Engineer: The target is a bacterial AB hydrolase-1 domain-containing protein: MPYIQTNDSVQLYYRDWGTGAPVLFVSAWAFSGAMWEYQMLYLSNHGLRCIAFDRRGHGRSDDPGRGYDDIDRLSDDLAEVITRLDLRDLTLVGNSMGCGEIVHYLARHGTSRIARVVLVSGTTPGMLRSAENPQ

The starting design is an 83-residue minibinder: SRREETRRFLRLAIKADAIIPIIVYDKAAGRALVFLLVYRREGDRLRFVGQLVSDVPIRSGRELERLYHDVQNIVAFVRALGQ

Predicted complex (target, then binder):
Amino acid sequence: MPYIQTNDSVQLYYRDWGTGAPVLFVSAWAFSGAMWEYQMLYLSNHGLRCIAFDRRGHGRSDDPGRGYDDIDRLSDDLAEVITRLDLRDLTLVGNSMGCGEIVHYLARHGTSRIARVVLVSGTTPGMLRSAENPQ
Amino acid sequence: SRREETRRFLRLAIKADAIIPIIVYDKAAGRALVFLLVYRREGDRLRFVGQLVSDVPIRSGRELERLYHDVQNIVAFVRALGQ
């Protein structure tokens, strides 16, 4: 099972599909990295390496009982994934809360590994219902 | 003009049921595109009714973070005007 251990000993589960230029997806709150499976299947079959991970307390990742509302910690988790997988010329794709984590990561850690960023930063009524439903 | 396009967009956006911002940043270009997508509810679905597109120079991660928060604030303000 592919995991990355953070510097505070939290195990983060990730998916890493395909080869080529890397794309890393960062989920909305309450969603695991599984929310990206359709996009990842399509893009990995078209010459891109697609990565998504489960945020602490979500999906198959550890739930340490802490760090969920700490944007510095969440952005440092993202940095750990990027650094441990040695991602370069990376495209970052975020939805909702994931957008905030990405921009905070870039402000905190810089852009040296990044080629592009895509931020989808709205919530439709359908997305809000889905976030409530998975729980 | 740009100002007139912005005014037309705001009138549409005030009536919106949803506004979805999309920001696309390209590091090599040093620029970001901001799309404000406007939707109106029709039954239990949302229909796209218009957009505004802006092109903004971005020279650092801090500038992108600032742009992201400014866009969120603009959308919140427009939504409040439509209340």

Where do they meet?

Analyst: The binder's first strand pairs with the target strand through V117, L119 and S121, and its second helix lies against the target helix carrying V103, H104 and A107. All structures and outcomes here are computer predictions, unconfirmed by experiment. Each variant is compared with the baseline, the best design so far.

Engineer: Binder I20, in the first strand, rests on target G122 and T124. Does I20E favour or disfavour binding?

Analyst: It favours predicted binding and becomes the baseline. E20 keeps G122 and forms a salt bridge with target R129, a charge pairing isoleucine cannot offer and the likely source of the gain.

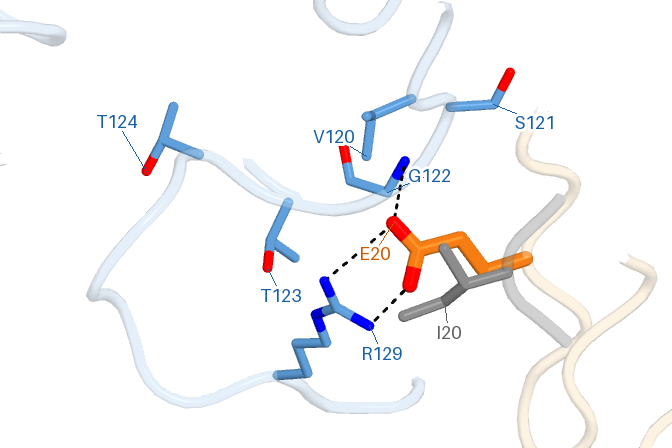
I20E near target G122, T124 and R129, with the old side chain gray, the new one orange and target residues blue. Throughout, dashed lines are the polar contacts of just the one model drawn; a bond that most other predictions lack is treated as absent in the text.

Engineer: Binder A18, in that strand, has no steady contact, while Y68, in the second helix, covers target C99, G100, V103 and L119. Does A18Y/Y68N help or harm?

Analyst: It harms predicted binding. The pose shifts and Y18 reaches target G122 and T123, but the smaller N68 retains only V103 and L119. Neither change can be blamed alone.

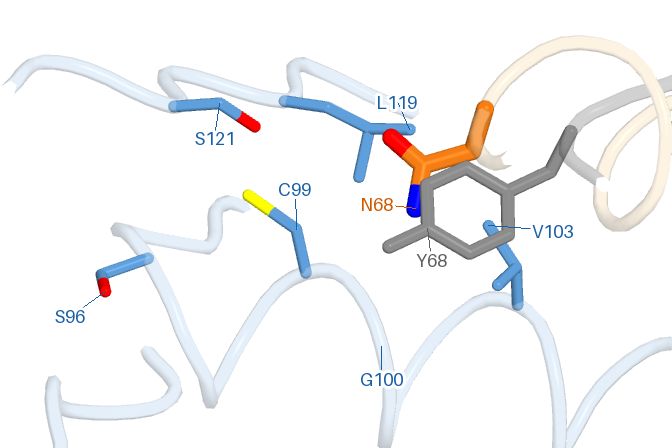
Y68N beside target C99, G100, V103 and L119.

Engineer: Like A18, binder A76 in the third helix lacks steady contact. Does binding go down with A18Y/A76E?

Analyst: No, it is predicted to stay level, so the baseline stands. In a shifted pose, Y18 touches target T123 and hydrogen-bonds to its backbone, while E76 finds no partner. New contacts evidently need not bring a gain.

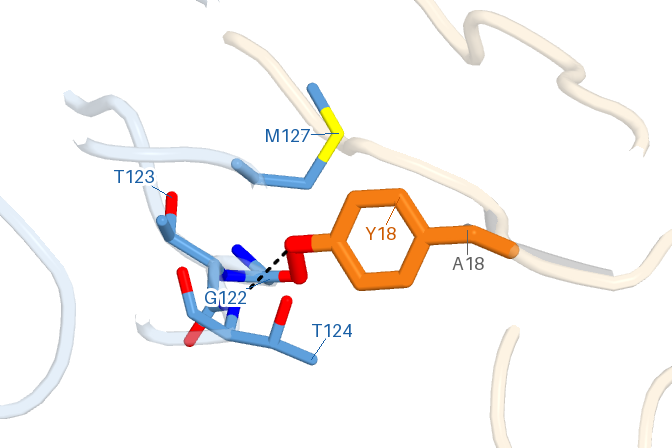
A18Y beside target G122, T123 and T124.

Engineer: Binder A29, in a loop, also has no steady contact. Does A29R/A76E hold the target more firmly?

Analyst: No, about as firmly in the model, and neither change is kept. Both charged side chains stay clear of the target, which probably explains the indifference despite small contact changes elsewhere.

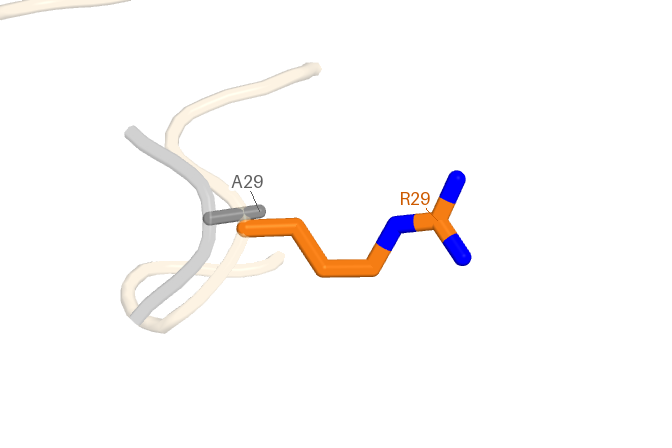
A29R, with no target residue near enough to draw.

Engineer: What happens with Y68Q alone, replacing the ring against target C99, G100, V103 and L119?

Analyst: Predicted binding deteriorates. Q68 keeps V103 and L119 but loses C99 and G100. The ring's broader coverage may matter in this particular baseline.

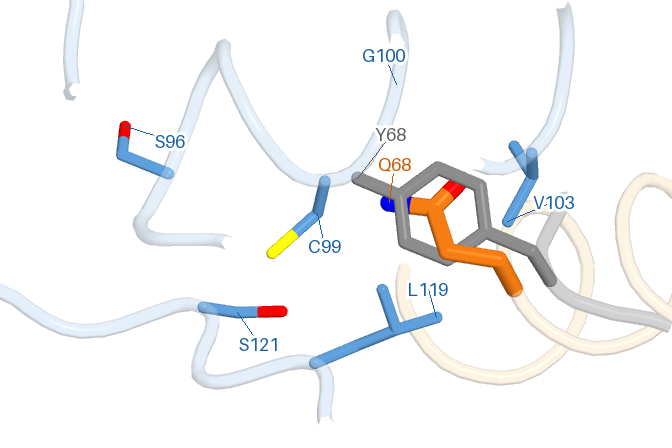
Y68Q beside target C99, G100, V103 and L119.

Engineer: Binder P21 lies against target S121 and shares a backbone hydrogen bond with it, while A18 has no steady partner. Claim: A18Y/P21M is a better binder. Agree?

Analyst: Agree, it is predicted to bind better, and both changes join the baseline. The pose shifts, M21 keeps the S121 contacts, and Y18 lies across target G122, T123 and T124. Binder I19 gains a backbone bond to T123, though Q72 loses its bond to S121. Removing proline frees a backbone NH and may let the strands pair further, but neither change is isolated.

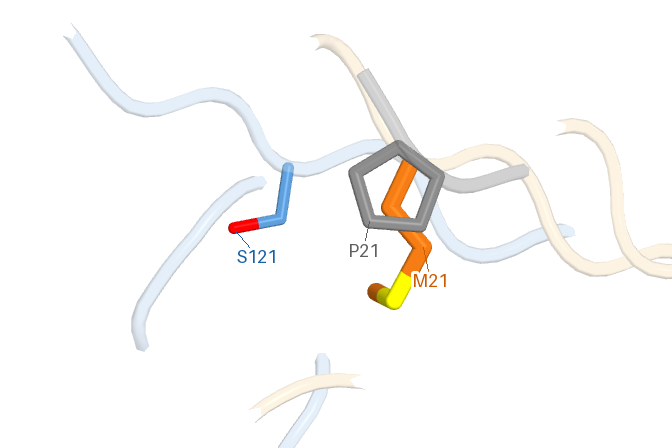
P21M beside target S121.

Engineer: Binder M21 pairs with target S121, and E65, in the second helix, touches V103 and A107 and hydrogen-bonds to H104. Does M21F/E65N favour binding?

Analyst: It has no clear predicted effect, and the baseline stays. F21 adds a hydrogen bond to S121, while N65 loses H104 and binder I19 loses T123. Gains and losses may offset each other.

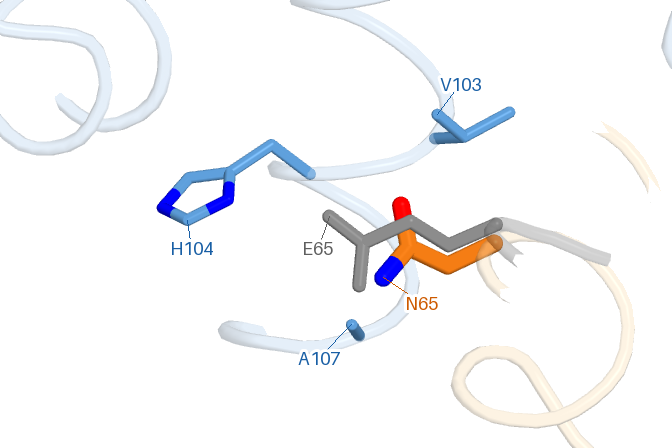
E65N beside target V103, H104 and A107.

Engineer: In the binder's first strand, D17 grazes target T123 to P125, and Y25 pairs with and leans on V117. Does D17P/Y25H help or harm?

Analyst: It harms predicted binding greatly. H25 keeps V117, but P17 has no steady contact, the pose shifts, and binder Y18 and I19 let go of target T123. Proline may distort the strand's beginning, or histidine may suit the hydrophobic V117 less well.

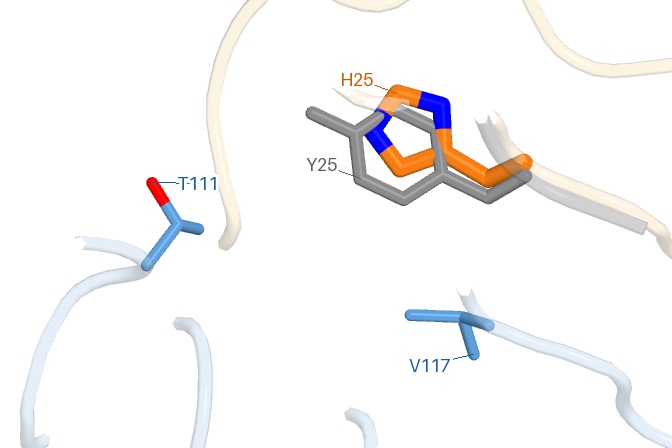
Y25H beside target T111 and V117.

Engineer: Binder Y68 now touches target C99, G100 and V103. Does binding drop with Y68N alone?

Analyst: No, it stays level in the prediction, so Y68 remains. N68 touches V103 and L119, binder M21 reaches target G122, and Q72 regains its bond to S121. These may compensate for the ring, which seems dispensable in this baseline.

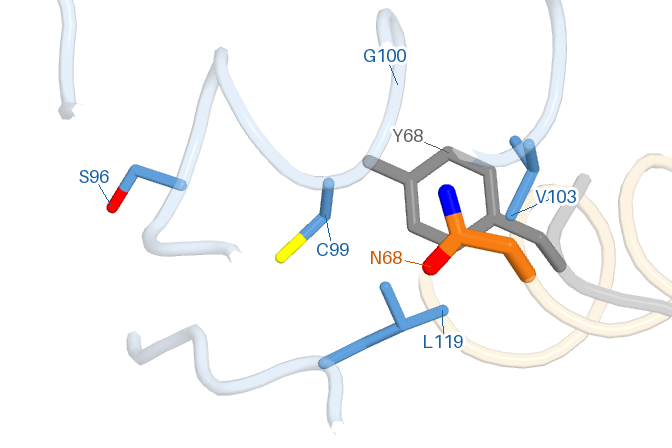
Y68N beside target C99, G100, V103 and L119.

Engineer: Binder A28, in a loop, has no steady contact, and R62, in the second helix, just brushes target A107. Is the target held more firmly with A28E/R62E?

Analyst: No, the modelled hold is about the same, and neither is kept. E28 finds no partner and E62 rests on A107. That neighbour is uncharged, which may be why reversing the charge is tolerated.

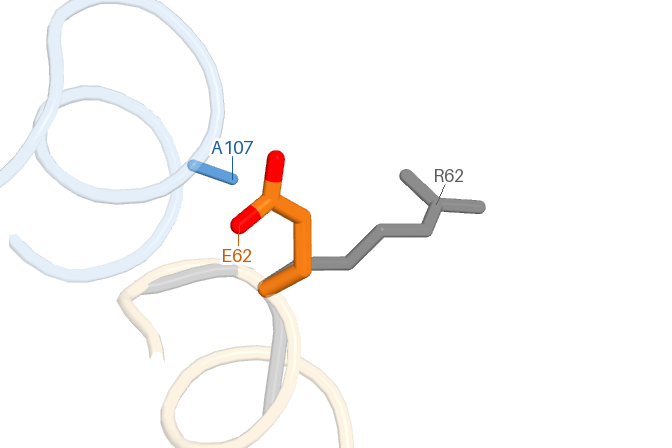
R62E beside target A107.

Engineer: Binder D17 skims target T123 to P125, and D26, at the strand's other end, skims A115 and R116. What happens with D17T/D26S?

Analyst: Binding is expected to deteriorate. T17 keeps its light contacts, S26 loses R116, and neighbouring binder K27 loses its packing and hydrogen bond with target I114. D26 may help position K27, though D17T could contribute too.

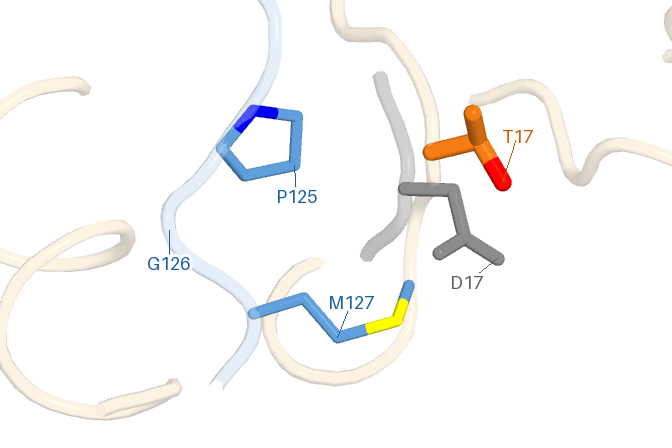
D17T near target P125, G126 and M127.

Engineer: Binder I14, in the first helix, has no steady target contact. Claim: I14G binds better. Agree?

Analyst: Disagree; it is predicted to bind worse. G14 makes no contact either, yet binder Y18 and I19 lose target T123. Glycine is flexible and a poor helix former, so it may loosen the support for the nearby strand.

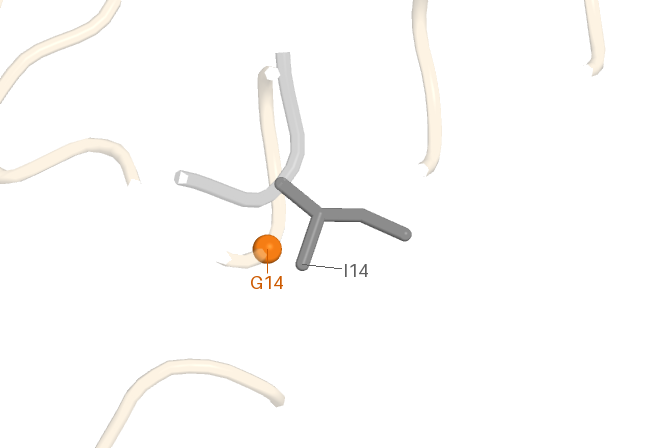
I14G, with no target residue near enough to draw.

Engineer: Binder I19 has a backbone bond to target T123, and D26 lightly touches A115 and R116. Does I19V/D26S favour or disfavour binding?

Analyst: It disfavours predicted binding. The pose shifts, V19 loses T123, S26 loses R116, and binder K27 again loses its bond to target I114. Both ends of the strand appear to loosen, and either change could be responsible.

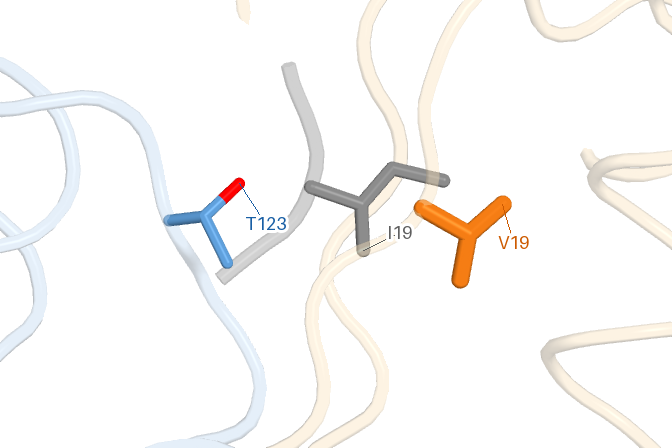
I19V beside target T123.

Engineer: Binder D26 sits lightly against target A115 and R116, while E65 touches V103 and A107 and bonds to H104. Does D26Q/E65D help or harm?

Analyst: It harms, by prediction. Q26 keeps its light contacts, but the shorter D65 misses H104. Binder K27 also stops packing against target I114, and L64 against V103. E65N lost H104 without a net cost, so that bond alone may not explain this.

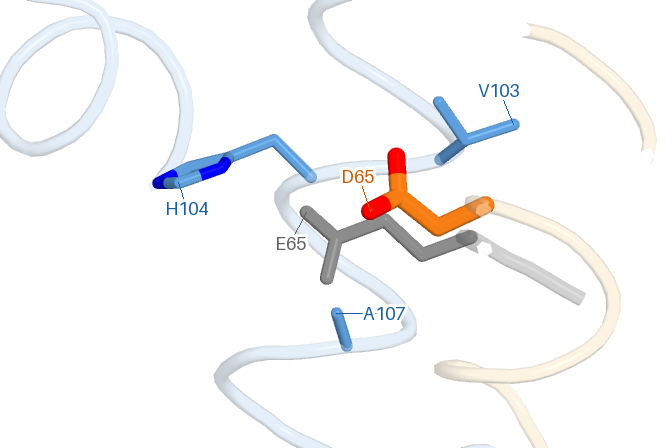
E65D beside target V103, H104 and A107.

Engineer: Binder Y68 covers target C99, G100 and V103, and I74, in the third helix, has no steady contact. Does binding fall with Y68N/I74P?

Analyst: No, predicted binding rises, and both changes enter the baseline. N68 touches V103 and L119, while P74 nestles against target T123 and L128. Binder M21 reaches G122 and T123, and Q72 bonds to S121. Y68N alone was neutral on the same baseline, so I74P probably supplies the gain. Proline often suits the start of a helix, and here its ring also meets the target.

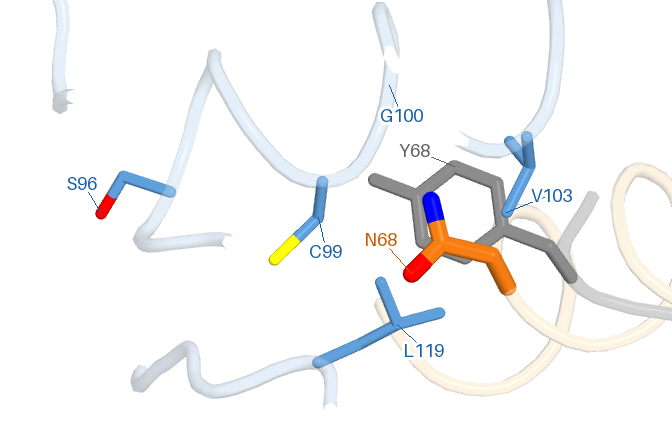
Y68N beside target C99, G100, V103 and L119.

Engineer: Binder Y25 touches target I114 and pairs with V117, while L64, in the second helix, sits on V103 and V117. Does Y25K/L64V hold the target more firmly?

Analyst: No, far less firmly in the model. The binder adopts a different pose, with neither new residue in steady contact. Adding a charge and shortening a side chain probably disrupts the hydrophobic cluster around V117, though their shares cannot be separated.

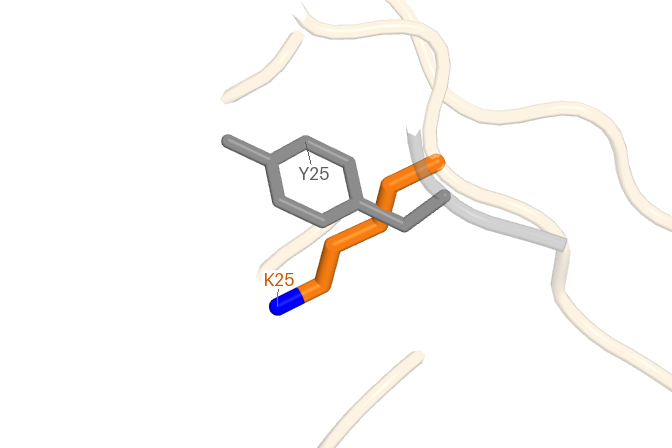
Y25K in an overlay of the two binder models, with no target residue near enough to draw.

Engineer: Binder L64 rests on target V103 and V117, and N73, in a loop, touches L128 and hydrogen-bonds to E132. What happens with L64K/N73S?

Analyst: Predicted binding deteriorates sharply. No reliable pose emerges, so there are no new contacts to interpret. Lysine between two valines would plausibly be costly, and serine may be too short to replace N73.

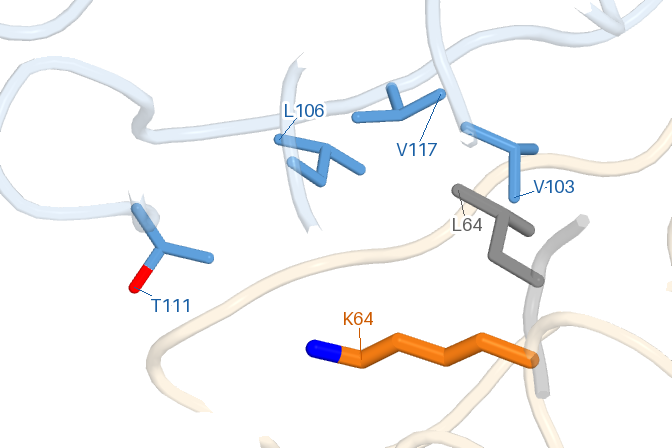
L64K near target V103, L106, T111 and V117.

Engineer: Binder N68 touches target V103 and L119. Claim: N68F is a better binder. Agree?

Analyst: Disagree; it is predicted to be about equal, so N68 stays. F68 adds target C99 and G100, but the extra coverage brings no clear benefit, again suggesting that a ring is optional in these later baselines.

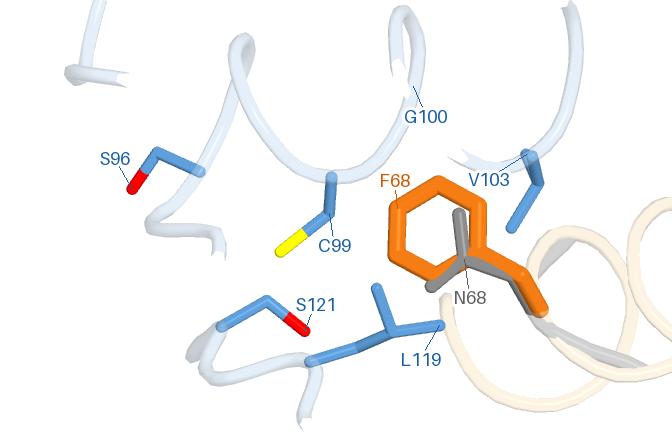
N68F beside target C99, G100, V103 and L119.

Engineer: Which design is best overall?

Analyst: It carries A18Y/I20E/P21M/Y68N/I74P and is predicted to bind far better than the start, with a confidently modelled interface: SRREETRRFLRLAIKADYIEMIIVYDKAAGRALVFLLVYRREGDRLRFVGQLVSDVPIRSGRELERLNHDVQNPVAFVRALGQ

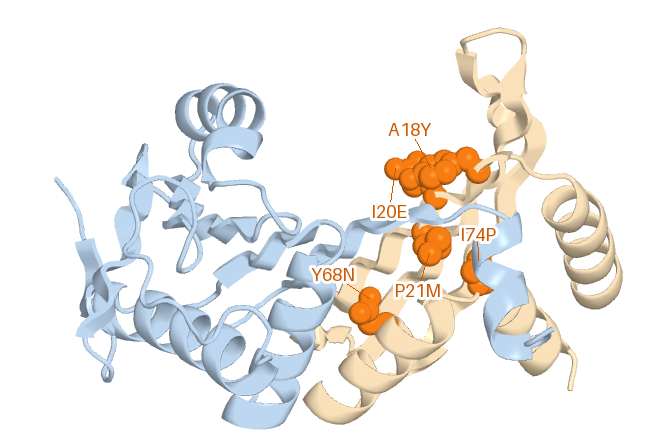
The final complex, with the target pale blue, the binder pale orange and side chains that differ from the start as orange spheres.

Engineer: What does this target want from a binder?

Analyst: The predictions favour extended strand pairing, with binder I19, M21, I23 and Y25 bonding to the backbones of target T123, S121, L119 and V117, and K27 gripping the preceding target loop. They favour bulky, uncharged side chains at binder 25 and 64 around target V117, tyrosine at 18 together with methionine at 21, and proline at 74 against target T123 and L128. Glutamate at binder 20 helps when introduced, although its salt bridge is not among the final contacts. Binder E65, Q72 and N73 add hydrogen bonds to target H104, S121 and E132, while position 68 accepts asparagine or an aromatic ring in the later designs.

The predictions argue against glycine at binder 14 and, on the early baseline, glutamine at 68. With less certainty, since the changes came in pairs, they discourage proline at 17, replacing D26, and swapping Y25 or L64 for smaller or charged residues.